# Mutating a helical minibinder against ribosomal protein uL24

A binder for this site on the large ribosomal subunit protein uL24 must cover a patch of nonpolar side chains set among basic loops and exposed backbone groups. Burying the patch releases ordered water, but burying its polar neighbors costs energy unless they find new partners.

Target sequence: MARTKVHVRKGDTVLVITGKNAGKKGKVISVIPAKSRVVVEGVNVVKRHTKPTRKMPQGGIVEKEAPIHSSNVMLFCGKCNSPTRVGKKFLEDGEKVRVCKRCGETI

Starting binder: SLMQLFKDILAYMKELLRDVRAGRFDLDNVRQDLEIGRTFVEDRKHVKDPEKRRLRRMIIEEMRMIEEALASR

Structure prediction before any mutation:
Amino acid sequence: MARTKVHVRKGDTVLVITGKNAGKKGKVISVIPAKSRVVVEGVNVVKRHTKPTRKMPQGGIVEKEAPIHSSNVMLFCGKCNSPTRVGKKFLEDGEKVRVCKRCGETI
Amino acid sequence: SLMQLFKDILAYMKELLRDVRAGRFDLDNVRQDLEIGRTFVEDRKHVKDPEKRRLRRMIIEEMRMIEEALASR
Repeated sequence: MARTKVHVRKGDTVLVITGKNAGKKGKVISVIPAKSRVVVEGVNVVKRHTKPTRKMPQGGIVEKEAPIHSSNVMLFCGKCNSPTRVGKKFLEDGEKVRVCKRCGETI
Repeated sequence: SLMQLFKDILAYMKELLRDVRAGRFDLDNVRQDLEIGRTFVEDRKHVKDPEKRRLRRMIIEEMRMIEEALASR
């Protein structure tokens, strides 16, 4: 399946532009390319009841970011203070780096 | 602000159209960008503010032009 790529990576700062979490910013903590999903720190936080374990026989309640569809987020450029497209630039040594398409700065 | 987000998405789509017309694009990336725009405008089909409604329609028109530019290649 050649289309499992998403436009953001773990560690990128993104802005949620659509859905109930619109307006929130956060760092991408994981990417699920096969499902076109991303997990963003502080975004789509849900409560889960954990199953009992030897360490926690009653289980507990944890708050955890649930995945959202990658189409709901855009890369956020802190220098432009705006959502942006990902561009590519070749350094003099031939290394390809990701840049903000609006300002050209390395992401 | 939501108003600034409308303006940012419109600018995003205008940049994309320029790239498509110039032939500097990856088809899968353009389709992904169109999905972003489509999702955004669909989520806001009930917005009442006249200026936001105007910007929403402009975003839709930019996406339509991008699709036409892709089809003509």

All structures and binding changes described here are predictions of a computational model, not laboratory observations.

The starting binder meets the target with helices 1 and 2. Each step mutates the template, the best design so far, and mutations carry forward only when the variant becomes the new template.

## Step 1: Tyr12Gln/Leu16Val

Tyr12Gln/Leu16Val is favored by the calculation and becomes the template. On helix 1, Tyr12 lies against target Met74, Thr84 and Arg85, whereas Gln12 keeps only Arg85. Val16 meets that arginine just as leucine does. The contacts do not explain the gain, and neither mutation can be credited alone.

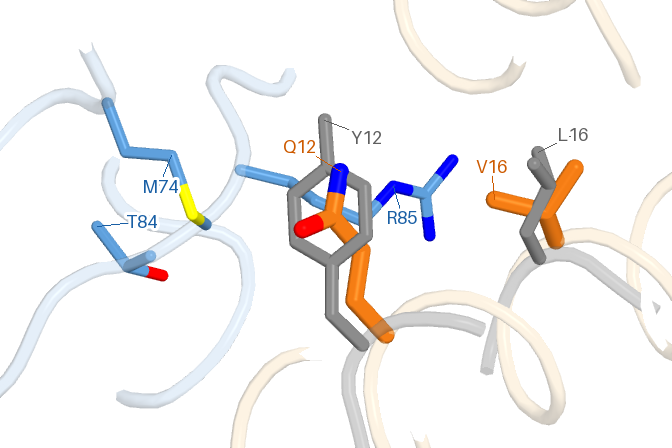
Tyr12Gln/Leu16Val, with old side chains gray, new ones orange, and target Met74, Thr84 and Arg85 blue. These views use one predicted model apiece and draw its polar contacts as dashes; the description keeps to bonds found in a majority of the models.

## Step 2: Asp26Glu/Phe40Gln

Asp26Glu/Phe40Gln brings a large predicted loss. Binder Asp26 sits in a loop without a lasting target contact, while Phe40 on helix 2 covers target Ile17. The variant cannot be placed reliably, probably because a polar amide replaces a ring suited to that nonpolar surface.

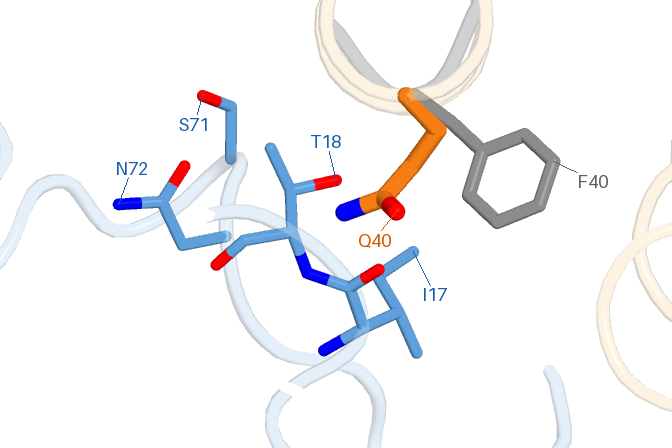
Phe40Gln, overlaid on the template's pose, with target Ile17, Thr18, Ser71 and Asn72.

## Step 3: Ile9Trp

By the model, Ile9Trp is far less likely to bind. Ile9 on helix 1 only grazes target Ile17 and Met74, yet tryptophan leaves the complex without a dependable arrangement. Its rigid indole may be too broad for the space.

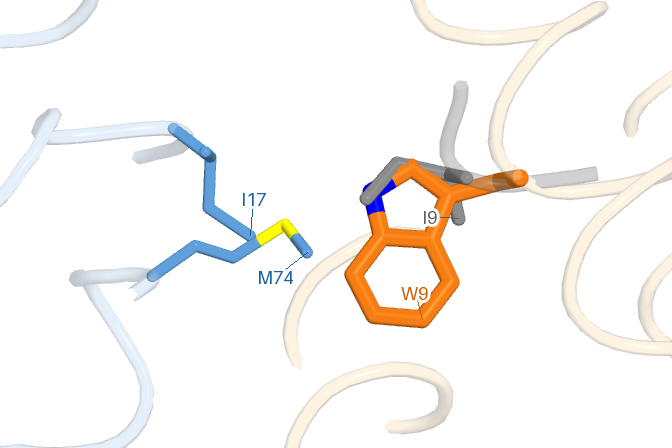
Ile9Trp beside target Ile17 and Met74.

## Step 4: Asp28Lys/Glu35Tyr

The calculation strongly disfavors Asp28Lys/Glu35Tyr. On helix 2 of the template, Asp28 brushes target Ala2 and Glu35 rests on target Ser71; the variant's placement is uncertain. Either a charge reversal near a basic target or the bulk of tyrosine could be responsible.

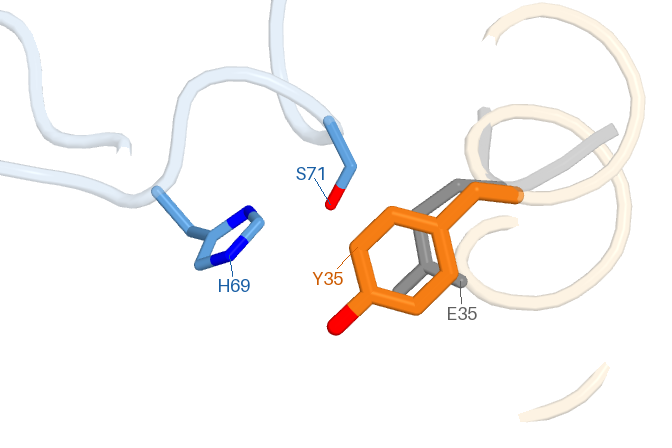
Glu35Tyr with target His69 and Ser71.

## Step 5: Gln32Ile

Gln32Ile is predicted to boost binding and joins the template. Gln32 on helix 2 hydrogen-bonds to the backbone of target Lys5, whereas isoleucine nestles against target Lys5 and His7. Lysine's methylene chain and histidine's ring both offer packing surface, and covering them plausibly outweighs a hydrogen bond that water can also supply.

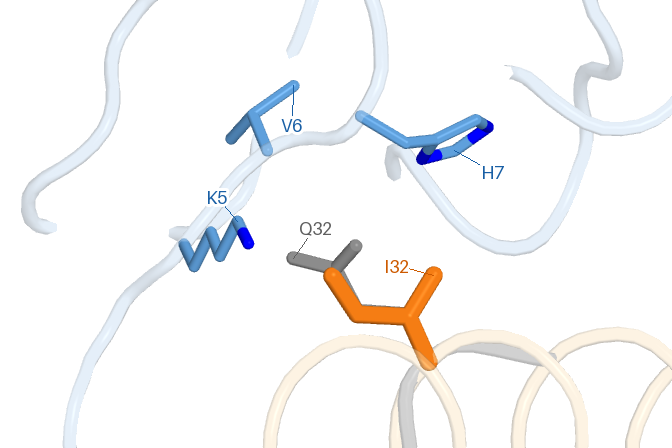
Gln32Ile alongside target Lys5, Val6 and His7.

## Step 6: Asp28Ser/Asp33Ser

Asp28Ser/Asp33Ser is predicted to diminish binding sharply. Position 28 skims target Lys5 with either side chain, but Ser33 cannot keep the aspartate's salt bridge to target Arg85. Binder Gln12 also loses its packing on that arginine, although binder Asp8 gains target Pro83. Removing negative charge from helix 2 is a likely cause, with each mutation's share unresolved.

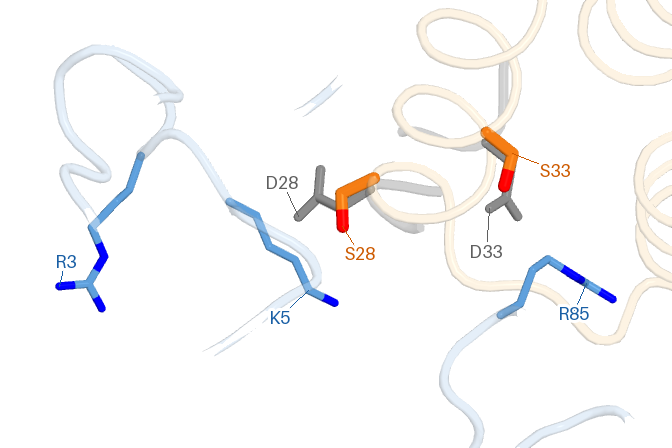
Asp28Ser/Asp33Ser with target Arg3, Lys5 and Arg85.

## Step 7: Leu5Val/Asp8Glu

Leu5Val/Asp8Glu leaves predicted binding about the same, so the template stays. On helix 1, Leu5 lightly touches target Leu15, Ile17 and Pro83, while valine settles on Ile17. Glu8 preserves the salt bridge to target Arg102 and adds packing on Pro83. Both mutations conserve side-chain chemistry, which may explain the tolerance.

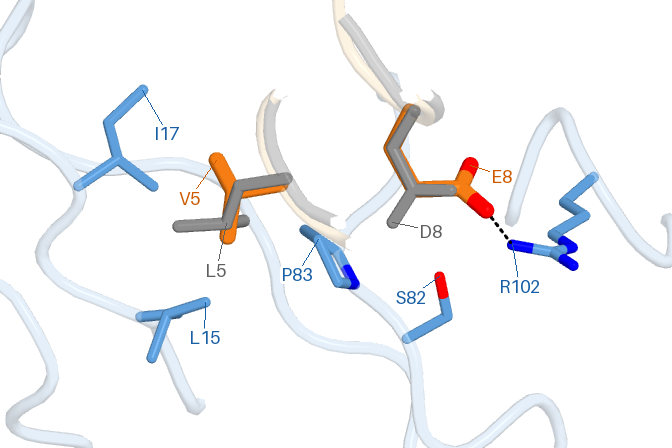
Leu5Val/Asp8Glu with target Leu15, Ile17, Pro83 and Arg102.

## Step 8: Glu15Tyr/Asp28Glu

The calculation is essentially indifferent to Glu15Tyr/Asp28Glu. Tyr15 on helix 1 gives up a salt bridge to target Arg85, while the longer Glu28 rests against target Lys5. Binder Asp8 trades its bridge to target Arg102 for packing on Pro83. Binder Gln12 now hydrogen-bonds to target Arg85 instead of packing there, and releases the Pro83 backbone. These exchanges may cancel.

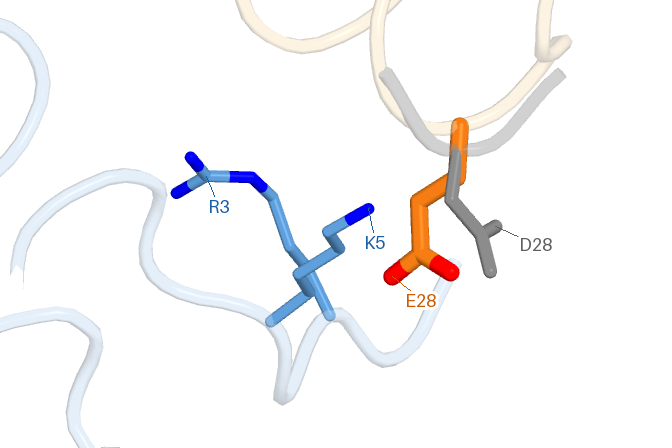
Asp28Glu near target Arg3 and Lys5.

## Step 9: Gln12Arg/Glu15Leu

Gln12Arg/Glu15Leu is about as likely to bind as the template, by the model. Arg12 retains target Met74 and Arg85, shifting a backbone hydrogen bond from target Pro83 to Thr84. Leu15 forfeits the Arg85 salt bridge, binder Asp8 and Asp33 lose their bridges, and binder Val16 loses its packing. New nonpolar contacts from binder Leu5, Asp8 and Ile9 may compensate.

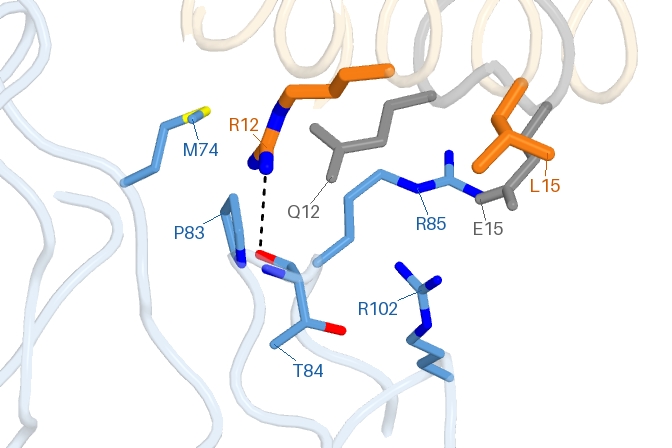
Gln12Arg/Glu15Leu with target Met74, Pro83, Thr84, Arg85 and Arg102.

## Step 10: Asp8Ser/Glu35Lys

Little predicted change follows from Asp8Ser/Glu35Lys. Ser8 drops the salt bridge to target Arg102, and Lys35 leans on target Ser71 as glutamate does. Neither that bridge nor the sign of the charge at position 35 appears essential.

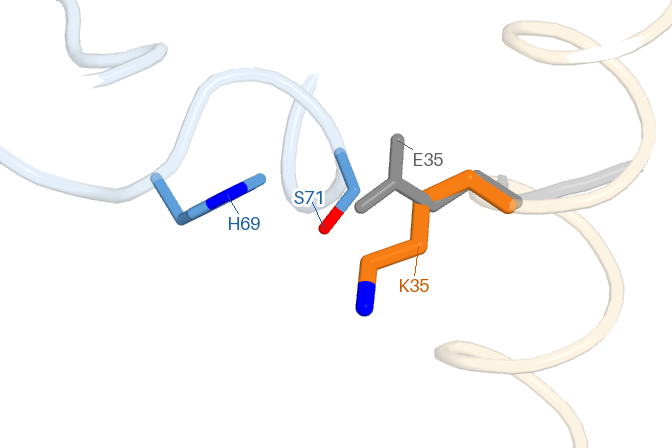
Glu35Lys beside target His69 and Ser71.

## Step 11: Ile9Met/Gln12Tyr

Ile9Met/Gln12Tyr gives a predicted gain and becomes the template. Met9 sits against target Ile17 and Met74, which isoleucine only grazes; a flexible, unbranched chain may fit where tryptophan does not. The restored Tyr12 covers target Met74 and Arg85 but lacks glutamine's hydrogen bond to the Pro83 backbone.

Elsewhere, binder Leu5, Asp8 and Glu15 gain contacts with target Leu15, Pro83 and Arg85, respectively. Binder Asp8 and Asp33 lose salt bridges, and binder Asp43 loses its bond to the backbone of target Gly19. The benefit belongs to the two mutations together.

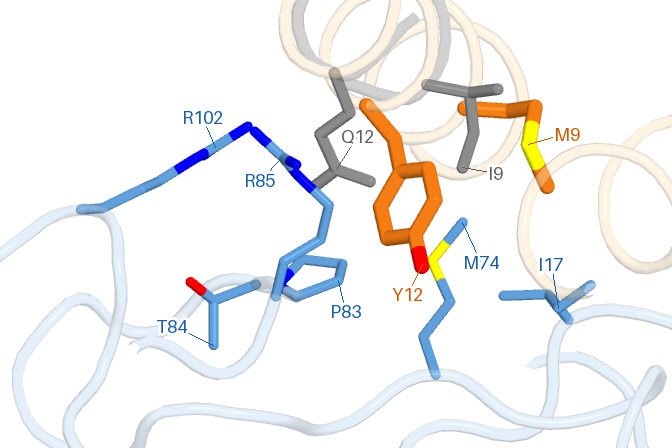
Ile9Met/Gln12Tyr with target Ile17, Met74, Pro83 and Arg85.

## Step 12: Phe40Arg

Phe40Arg is heavily disfavored by the calculation. Without the ring over target Ile17, no trustworthy complex emerges. This single mutation isolates position 40 and suggests, in agreement with step 2, that a polar or charged group is costly against this nonpolar surface.

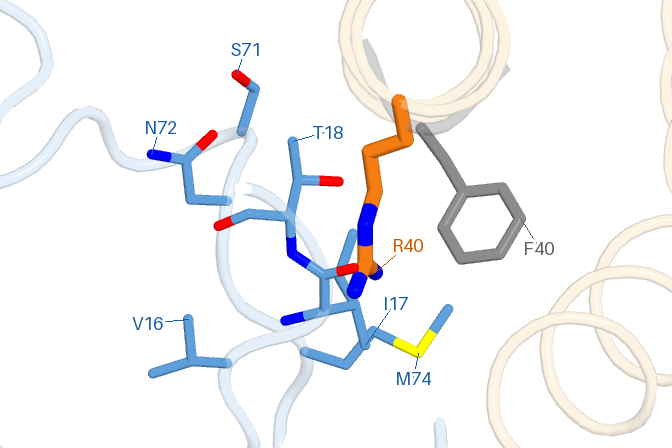
Phe40Arg, overlaid on the template's pose, with target Ile17, Thr18, Ser71 and Met74.

## Step 13: Glu35Asp

Glu35Asp is roughly neutral in the calculation. The shorter acid scarcely reaches target Ser71, while binder Ile36 gains packing on target Ile17 and binder Arg44 hydrogen-bonds to target Thr18. Close contact at position 35 seems dispensable.

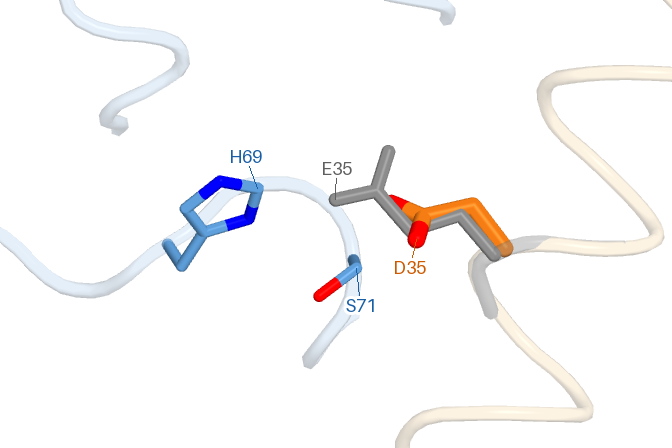
Glu35Asp near target His69 and Ser71.

## Step 14: Asp8Ile/Thr39Met

With Asp8Ile/Thr39Met, predicted binding hardly moves. Ile8 keeps target Pro83 and adds Met74, but Met39 on helix 2 surrenders threonine's packing on target Thr18 and hydrogen bond to Ser71. Binder Asp43 regains its backbone bond, while binder Leu5 and Glu15 lose the contacts gained in step 11. Added burial may offset the losses.

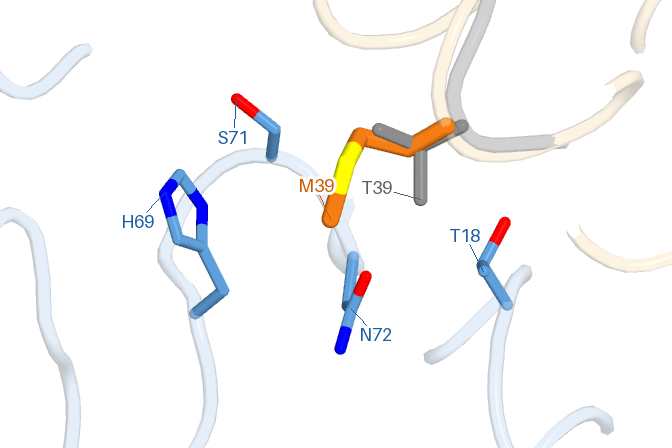
Thr39Met with target Thr18, His69, Ser71 and Asn72.

## Step 15: Tyr12Phe/Lys14Ile

The model rates Tyr12Phe/Lys14Ile about level with the template. Phe12 covers target Met74 and Arg85 as tyrosine does, so the hydroxyl seems unnecessary. Position 14 on helix 1 makes no persistent target contact with either side chain.

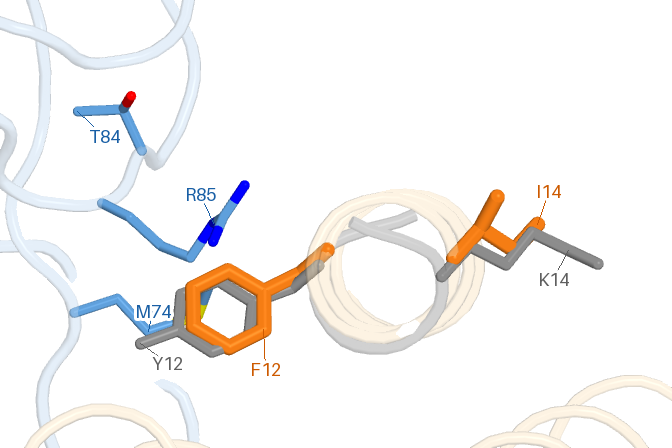
Tyr12Phe/Lys14Ile with target Met74, Thr84 and Arg85.

## Step 16: Leu5Pro/Val16Lys

A large predicted loss accompanies Leu5Pro/Val16Lys. In the template, Leu5 lies on target Leu15 and Ala22, and Val16 on target Arg85; the variant finds no convincing position. Proline may disturb helix 1, and lysine may repel the arginine, but the two effects cannot be separated.

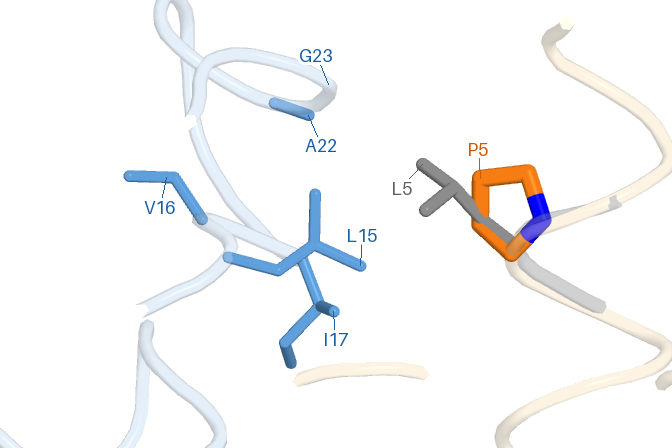
Leu5Pro, overlaid on the template's pose, with target Leu15, Ile17 and Ala22.

## Step 17: Ile32Tyr/Arg44Leu

Ile32Tyr/Arg44Leu is much less likely to bind, by the model. Tyr32 leaves target Lys5, lies against target His7 and Ser70, and hydrogen-bonds to both and to the Ser71 backbone. Further along helix 2, Leu44 loses arginine's hydrogen bond to the backbone of target Ile17. Binder Ile36 also parts from target His7, although binder Asp43 regains target Gly19. The new polar contacts apparently fail to repay the altered packing, the missing arginine, or both.

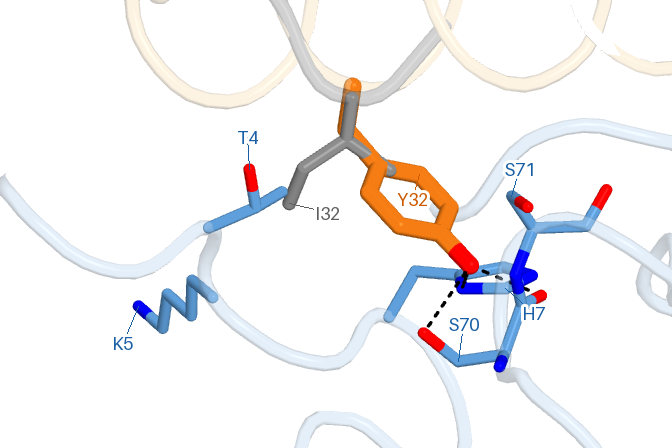
Ile32Tyr among target Lys5, His7, Ser70 and Ser71.

## Step 18: Arg31Val/Asp33Leu

Arg31Val/Asp33Leu is predicted to diminish binding greatly. Val31 on helix 2 loses arginine's contact with target Met1, and the backbone of binder Glu15 loses its hydrogen bond to target Arg85. Position 33 only brushes Arg85 before and after. As in step 6, its negative charge may matter, even without a salt bridge, but neither step isolates it.

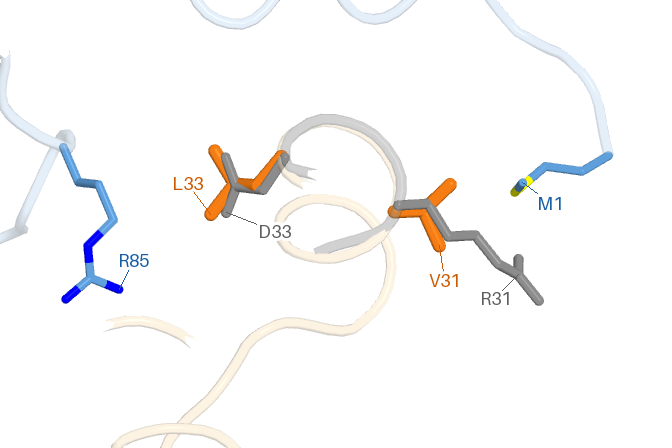
Arg31Val/Asp33Leu with target Met1 and Arg85.

## The resulting design: Ile9Met/Leu16Val/Gln32Ile

The best design is the template from step 11. By the model, it is far more likely to bind than the start, and its interface is predicted with confidence.

Final binder: SLMQLFKDMLAYMKEVLRDVRAGRFDLDNVRIDLEIGRTFVEDRKHVKDPEKRRLRRMIIEEMRMIEEALASR

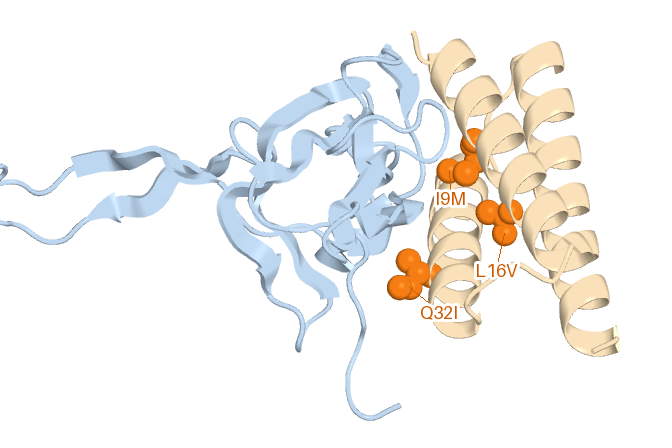
The whole final complex, with the target pale blue, the binder pale orange, and Ile9Met/Leu16Val/Gln32Ile as orange spheres.

## What the target asks of a binder

The predictions favor a closely fitted nonpolar center. Binder Phe40 covers target Ile17, flexible Met9 reaches target Ile17 and Met74, and an aliphatic residue at binder position 5 borders them. Binder Ile32 packs against target Lys5 and His7, with binder Ile36 alongside. Tyrosine or phenylalanine serves at binder position 12, over target Met74 and Arg85, and binder Val16 flanks that arginine.

Around this center, the favored design keeps Asp19 paired with target Arg85 and Lys101, and Arg44 bonded to the target backbone. Keeping binder Arg44, Arg31, Asp33 and an acid at position 28 is prudent, although the evidence comes from paired mutations. Binder positions 8, 14, 15 and 39 appear tolerant, and position 35 accepts either charge.

The calculations argue most directly against tryptophan at binder position 9 and arginine at 40. Paired mutations also caution against glutamine at 40, proline at 5, lysine at 16 or 28, and tyrosine at 32 or 35.